User: The target is a Mov34/MPN/PAD-1 family protein from Planctomycetes bacterium Pla163, and the binder is a nanobody.

Target sequence: MDNRTVQIEIDPDQLARAIERSAAELPNEACGLLLGTDHGDGRVVVERVEPTRNATREPAADTFEVHPEDFVRLDGLARELGLDVVGVWHSHPDSAAIPSRTDTERAWPGWSYLIVGRAAHSDVHARSWRLDATARFAEERLLAPRGAVAVAS

Starting nanobody: QVQLQESGGGLVQPGGSLRLSCAASGRISRNALMSWFRQAPGKEREFVAVAGRSEDSTFYADSVQGRFTVSRDDAKNTVYLQMNSLKPEDTAVYYCAILEVDSGGRLRIYWGQGTQVTVSS

Predicted starting complex, target first:
Amino acid sequence: MDNRTVQIEIDPDQLARAIERSAAELPNEACGLLLGTDHGDGRVVVERVEPTRNATREPAADTFEVHPEDFVRLDGLARELGLDVVGVWHSHPDSAAIPSRTDTERAWPGWSYLIVGRAAHSDVHARSWRLDATARFAEERLLAPRGAVAVAS
Amino acid sequence: QVQLQESGGGLVQPGGSLRLSCAASGRISRNALMSWFRQAPGKEREFVAVAGRSEDSTFYADSVQGRFTVSRDDAKNTVYLQMNSLKPEDTAVYYCAILEVDSGGRLRIYWGQGTQVTVSS
């Protein structure tokens, strides 16, 4: 039996959008949606990393909730582009990119959960996760897109 | 399939109150977001309130903060909107929306048919 880890492909320029937004929202959590295609064979391709408003009460240091208007707007955008909403991203302003207990309790099966972490210094990193059949987060392998052409900004 | 039925709309004088209900048929995830939107004539539909997965996830538009209260009863698959101190600018069709991810990993946004609220002196 093949126990392959889910691979999630995100263009570095798109990943940078989450990192930049997470810095702009400090000390609060930032969040947003991932638009792309879940191929269903252990491969998720994210084409858009979109920031959203965080609808949790202020201060939102350890929780997040995507604003419902942004769900509606980005679901519409995904449909226009021929994509799906395949997951969500959020930031941990002062901890590692590892799901919290709250993240696990609130998660929807079938989605990728990209976390932008900042542990003890300015070093920023991203890791991606998905609920397994036991409702525990398993890490996804975060990769650059296959055959992608580098886009100069 | 989830179907939503709003009720409780009507005509009320300024300063009055109404309570809207939205009952869902079918299975709803406990992690679903149960929300209200509204649309006044000639305007785009706008967010009003959400009863999220926990009390910390409850959120209101600035225009209704302090006057409206959203709540949910998961046992009845129902979301409520208590509207107090109503103003003429609250006149709109109010829509229930439930947001969840289905068993196939797809985002689903279910809309009700709307209920009219008219605030008129």

Where does the nanobody sit?

Model: Its site includes a target helix carrying P68, E69, F71, V72 and D75, nearby E65 and H67, a strand at D84 and V85, and the stretch from E105 to W111. All structures and binding changes here are computed, not measured. Numbering is sequential along each chain, rather than by an antibody scheme.

User: The first round makes two CDR3 mutations, G105Y and I109L. The glycine's backbone hydrogen-bonds to target W111, and the isoleucine rests against target V72 and D75. True or false: the pair weakens binding.

Model: True, predicted binding is far weaker, so the starting design remains the baseline, the best so far. No reliable pose emerges, and this round alone cannot separate the two mutations.

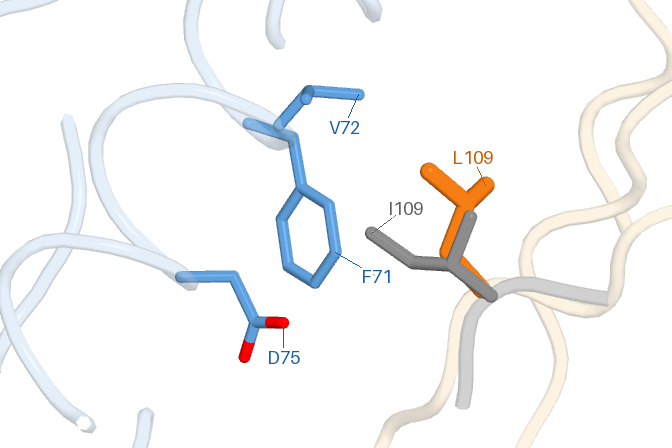
I109L beside target F71, V72 and D75, with the old side chain gray, the new one orange and target residues blue. The close-ups each come from a single predicted structure, whose polar contacts are dashed; the description keeps to bonds found in a majority of the models.

User: Binder A32 in CDR1 grazes target W108, and V50 in CDR2 touches target P68. With A32Y and V50M, would binding suffer?

Model: No, it is predicted to hold steady, and the baseline stays. Tyrosine still only grazes W108, while methionine keeps P68 and reaches target E65. The flexible chain seems to fit without adding much.

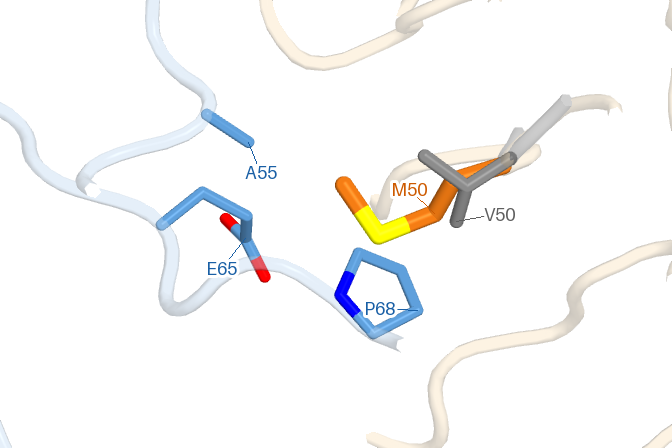
V50M with target A55, E65 and P68.

User: Is binding preserved with I109L alone, at that contact with target V72 and D75?

Model: No, predicted binding falls sharply, and the mutation is dropped. The variant cannot be placed with confidence. Leucine is the same size as isoleucine but branches farther from the backbone, so shape probably matters against this helix. This mutation could explain the first round by itself.

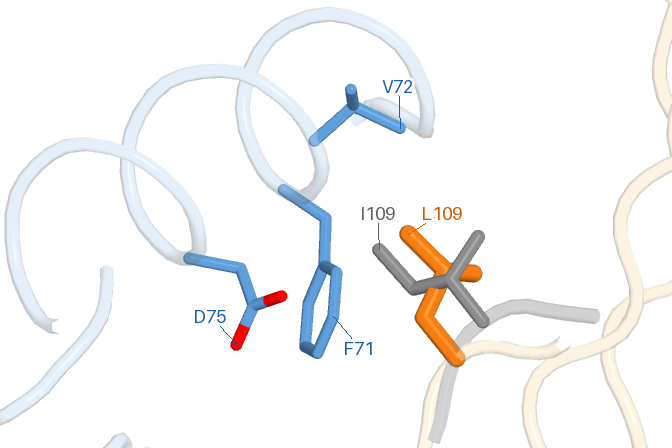
I109L with target F71, V72 and D75.

User: Binder R106 in CDR3 only brushes target D84, while I109 meets the helix. Do R106Y and I109F together strengthen, weaken or preserve binding?

Model: They weaken it greatly, by this estimate, and neither is kept. There is no dependable pose. A ring may be too bulky where even leucine fits poorly, though R106Y could contribute.

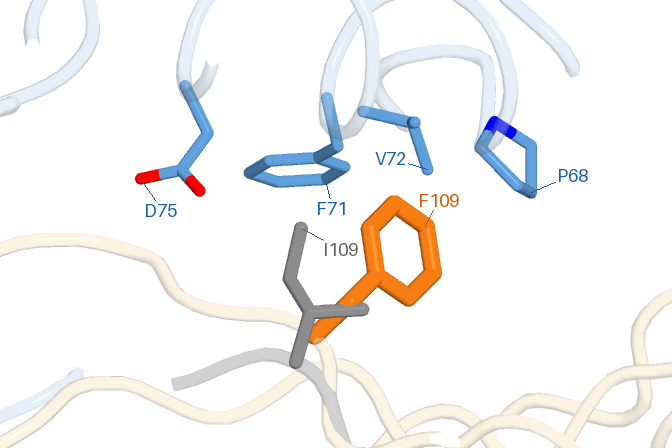
I109F, laid onto the earlier design's pose, with target P68, F71, V72 and D75.

User: Binder L33 in CDR1 lies against target F71, and S57 in CDR2 hydrogen-bonds to target E65. Do L33G and S57N give the target a stronger partner than the baseline?

Model: No, a weaker one in the prediction, so both are discarded. Glycine makes no steady contact, and asparagine only skims target E65 and R106. Binder S29 and E100 pick up target W108, but binder N31 loses its hydrogen bond to target A107. Losing hydrophobic cover and hydrogen bonds probably outweighs the gains.

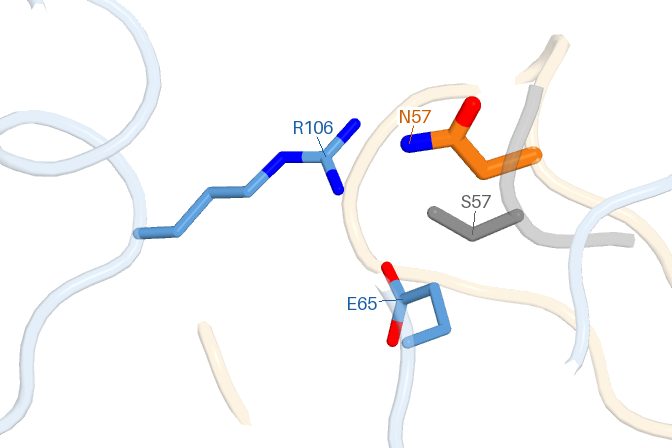
S57N with target E65 and R106.

User: Binder N31 in CDR1 touches target R106 and W108 and bonds to the A107 backbone, while G105 bonds to target W111. Will the target be bound less tightly after N31L and G105S?

Model: Yes, far less tightly, as modelled, and the baseline stands. No trustworthy pose results. Leucine cannot make asparagine's side-chain hydrogen bonds, and serine may restrict a backbone that needs glycine's freedom, but neither effect is isolated.

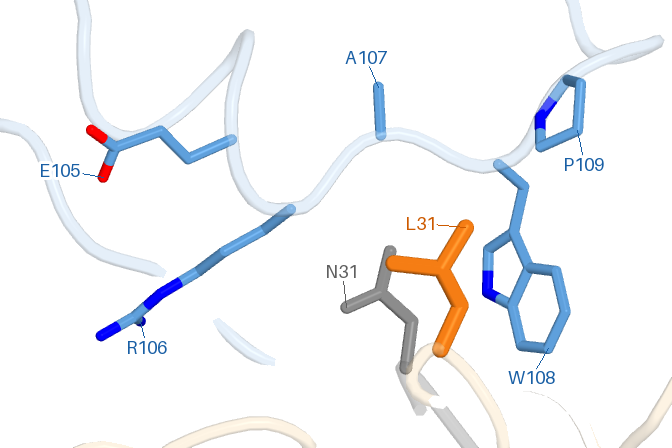
N31L with target residues E105 through P109.

User: Binder A32 and R106 lightly touch target W108 and D84, respectively. True or false: A32F with R106D makes a weaker binder.

Model: True, it is predicted to be much weaker, so neither carries forward. Its placement is uncertain. Aspartate near target D84 could bring charge repulsion, although the added phenylalanine may also matter.

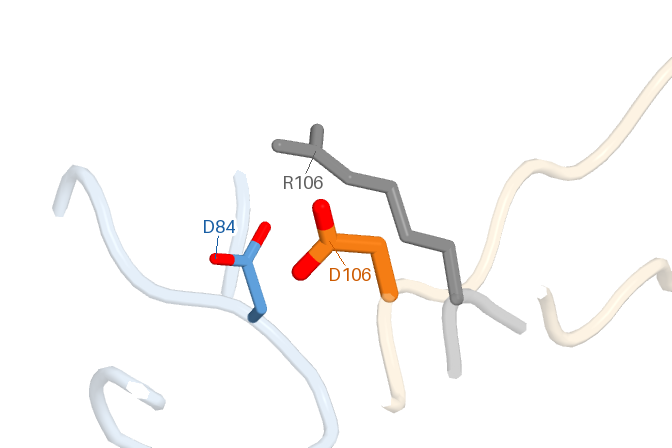
Binder R106D with target D84.

User: If A32I and G105L were made, at the light contact with target W108 and the backbone bond to target W111, would binding suffer?

Model: Yes, predicted binding suffers badly, and the pair is rejected. No convincing pose appears. Each replacement of G105 has accompanied a large loss, suggesting that the loop needs glycine, but each has come with another mutation.

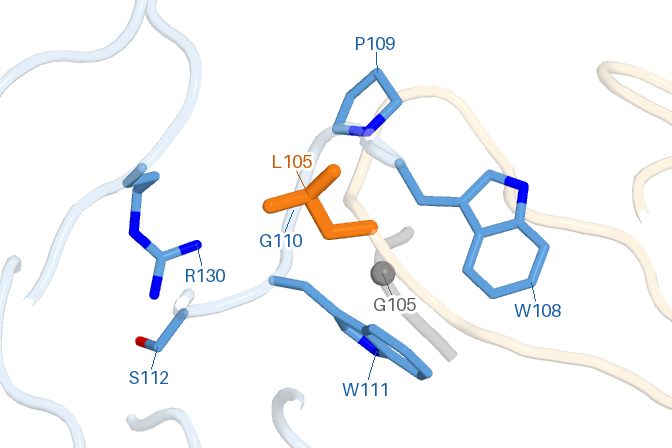
G105L, laid onto the earlier design's pose, with target W108 through S112 and R130.

User: Binder F59 in CDR2 contacts target A55 and H67, and V101 in CDR3 contacts target W108 and W111. Is binding preserved with F59Y and V101M?

Model: No, computed binding is greatly reduced, leaving the baseline unchanged. Tyrosine keeps only H67, and methionine only W108. Binder L33 loses target F71, G105 loses its hydrogen bond, and L107 trades target D75 for W108, while I109 gains target F71. CDR3 seems to shift, perhaps pushed by the longer methionine, though F59Y may share the blame.

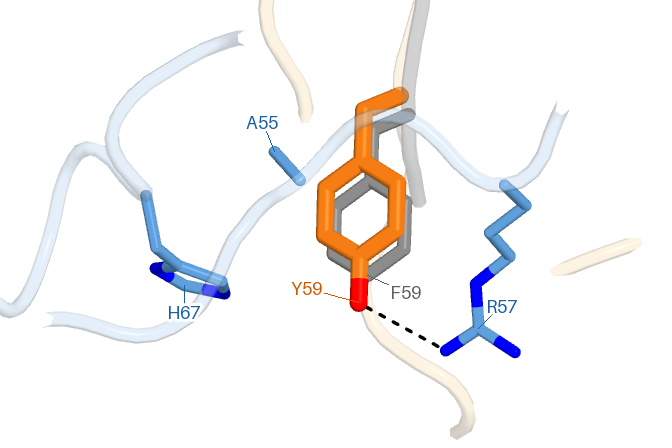
F59Y with target A55, R57 and H67.

User: In CDR3, L99 touches target F71, and V101 meets those two tryptophans. What is your estimate for L99Y with V101F: stronger, weaker or unchanged?

Model: Far weaker, by this prediction, so both are left behind. There is no reliable pose to inspect. Two added rings may crowd a surface already filled with the target's own aromatic side chains.

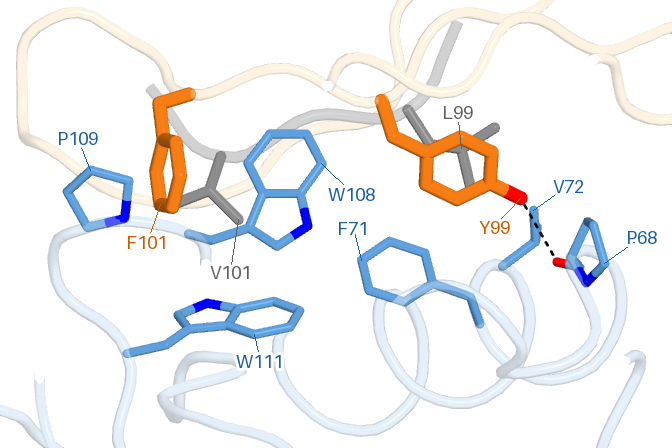
V101F and L99Y with target P68, F71, V72, W108, P109 and W111.

User: Binder S54 in CDR2 hydrogen-bonds to target R106. Does S54V give the target a stronger partner?

Model: Yes, a stronger one is predicted, and it becomes the baseline. Valine gives up the hydrogen bond and only brushes that arginine, while the binder's own R106 settles against target D84. An exposed hydrogen bond competes with water and may be worth little, but the contacts do not clearly explain the gain.

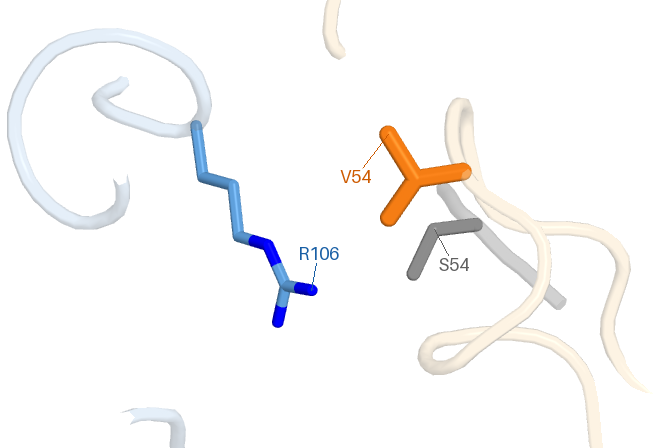
S54V with target R106.

User: Binder R106 now rests on target D84. Its neighbor L107 contacts target F71, D75, V85 and W111, with a backbone hydrogen bond to V85. Will the target be held less tightly after R106V and L107I?

Model: Yes, much less tightly in the prediction, so neither is adopted. The pose is unresolved. Two adjacent side chains that branch close to the backbone may distort this part of CDR3.

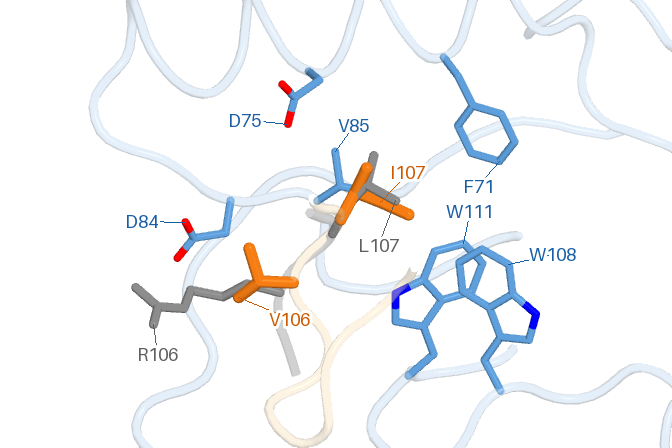
Binder L107I and R106V with target F71, D75, D84, V85, W108 and W111.

User: True or false: L107I alone, at that same contact with target F71, D75, V85 and W111, weakens binding.

Model: True, predicted binding is far weaker, and leucine stays. Isoleucine touches only target W108 and W111. Binder I109 gains target F71, but L33 loses it, V101 loses target W111, and N31 loses a backbone bond to target W108. Branching nearer the backbone probably keeps the side chain from seating, unsettling its neighbors.

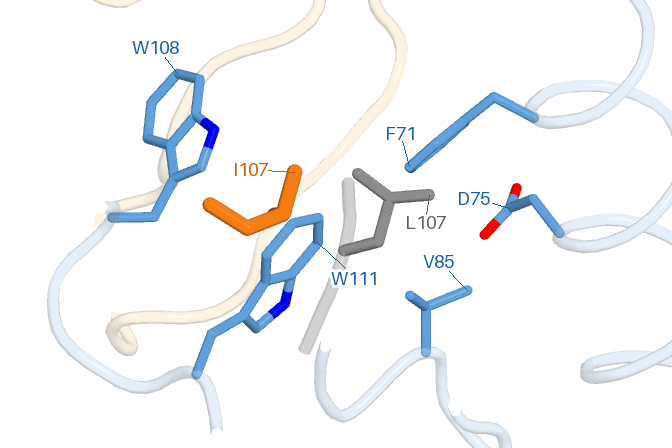
L107I with target F71, D75, V85, W108 and W111.

User: Binder V50 sits against target P68. Would binding suffer with V50I?

Model: Yes, it is expected to suffer, so valine remains. Isoleucine still touches P68, and the contacts do not explain the loss. Since methionine is tolerated alongside A32Y, rigid branched bulk may matter more than size.

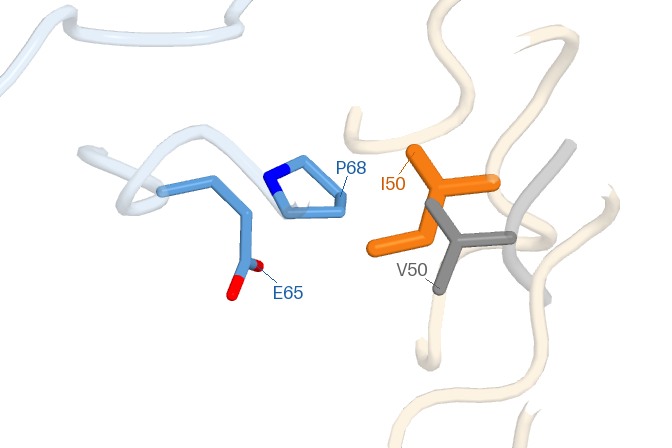
V50I with target E65 and P68.

User: Binder N31 hydrogen-bonds to target A107 and W108 and leans on the latter, while E55 in CDR2 has no steady contact. Is binding preserved with N31L and E55D?

Model: Preserved and improved, as modelled, and both join the baseline. Leucine lies against target R106 and W108, keeping the backbone bond to W108. Aspartate forms a salt bridge with target R106, while binder R106 leaves target D84. Charge pairing and hydrophobic contact may both help. N31L is evidently acceptable here, which casts more suspicion on G105S in the earlier pairing.

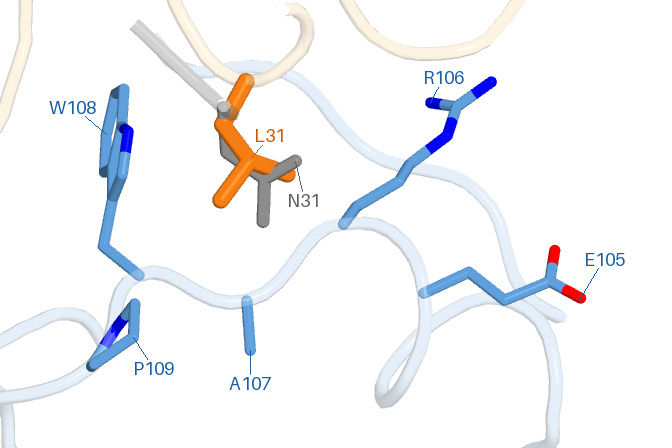
N31L with target E105, R106, A107, W108 and P109.

User: Binder L107 still contacts target F71, D75, V85 and W111. Does L107F strengthen, weaken or preserve binding?

Model: It preserves it, by this estimate, and the baseline is unchanged. Phenylalanine keeps those contacts and adds target W108. Binder F37 gains target V72, but G105 loses its hydrogen bond, so the changes may cancel. Like leucine, phenylalanine is unbranched at its first side-chain carbon, which may be why it fits better than isoleucine.

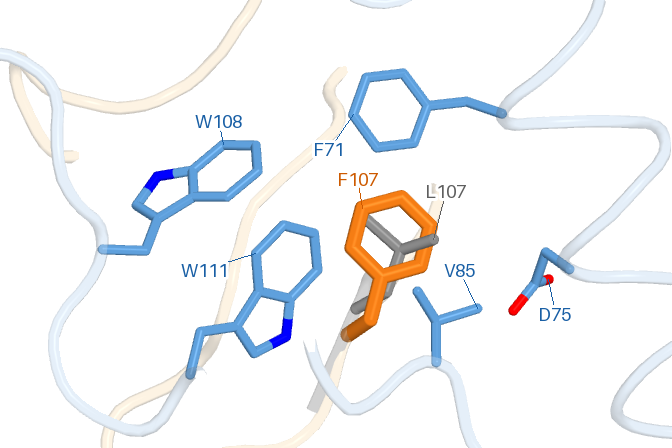
L107F with target F71, D75, V85, W108 and W111.

User: Binder G52 in CDR2 has no steady contact, and L99 touches target F71. Do G52F and L99I make a stronger partner than the baseline?

Model: Yes, a stronger one by prediction, and both carry forward. Phenylalanine rests against target E65, and isoleucine spans target P68 and F71. Binder S29 and E100 gain target W108, and F37 gains target V72. In exchange, binder L31 and R53 lose hydrogen bonds to target W108 and R106, respectively, and L33 leaves target E65. Better filling of the interface probably compensates, though neither mutation can take sole credit.

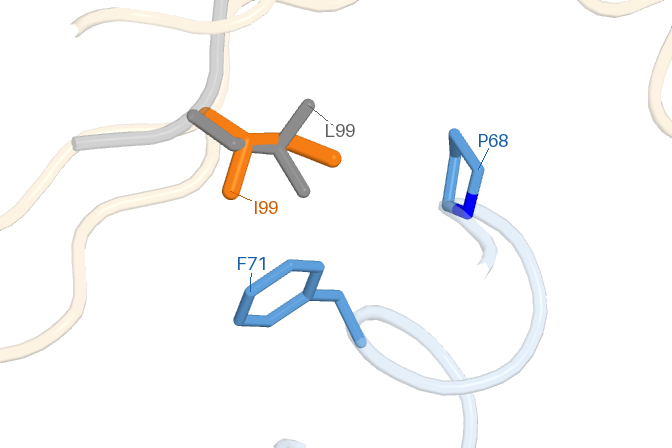
L99I with target P68 and F71.

User: Binder L31 and E100, in CDR1 and CDR3, both touch target W108. Will the target be bound less tightly after L31I and E100Q?

Model: No, about equally tightly in the prediction, so the baseline stays. Both keep W108, isoleucine adds target R106, and binder Q65 gains a hydrogen bond to target R57. These positions seem to tolerate conservative changes, and the extra contacts bring no clear benefit.

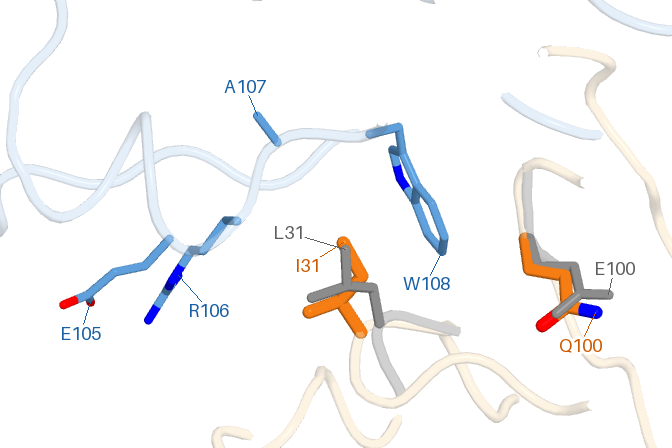
L31I and E100Q with target E105, R106, A107 and W108.

User: Which design comes out best overall?

Model: The one carrying N31L, G52F, S54V, E55D and L99I. It is predicted to bind far better than the start, with a confidently modelled interface.

Final sequence: QVQLQESGGGLVQPGGSLRLSCAASGRISRLALMSWFRQAPGKEREFVAVAFRVDDSTFYADSVQGRFTVSRDDAKNTVYLQMNSLKPEDTAVYYCAIIEVDSGGRLRIYWGQGTQVTVSS

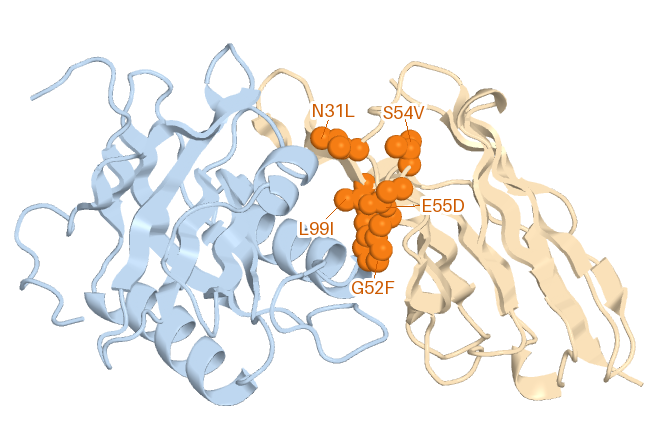
The whole final complex, with the target pale blue, the binder pale orange and side chains that differ from the start as orange spheres.

User: What does this target want from a binder?

Model: The predictions favor closely fitted hydrophobic cover for the target helix from P68 to D75, supplied by binder L33, V50, I99 and I109 and framework F37, F47 and W111. Binder L31 and V101 cover target W108, flanked by S29 and E100, while F59 meets target A55, T56 and H67. Binder position 107 links target F71, V85 and W111, and suits leucine or phenylalanine.

In CDR2, they favor R53 forming a salt bridge with target E65, F52 beside it, and V54 and an acidic D55 near target R106. Of the retained mutations, only S54V shows its benefit alone.

They disfavor isoleucine at binder positions 50 and 107 and leucine at 109, so branching matters even among similar side chains. On the less certain evidence of paired mutations, they also argue against replacing binder G105, enlarging V101, stripping L33, placing an acid near target D84, or putting rings at binder positions 99 and 109.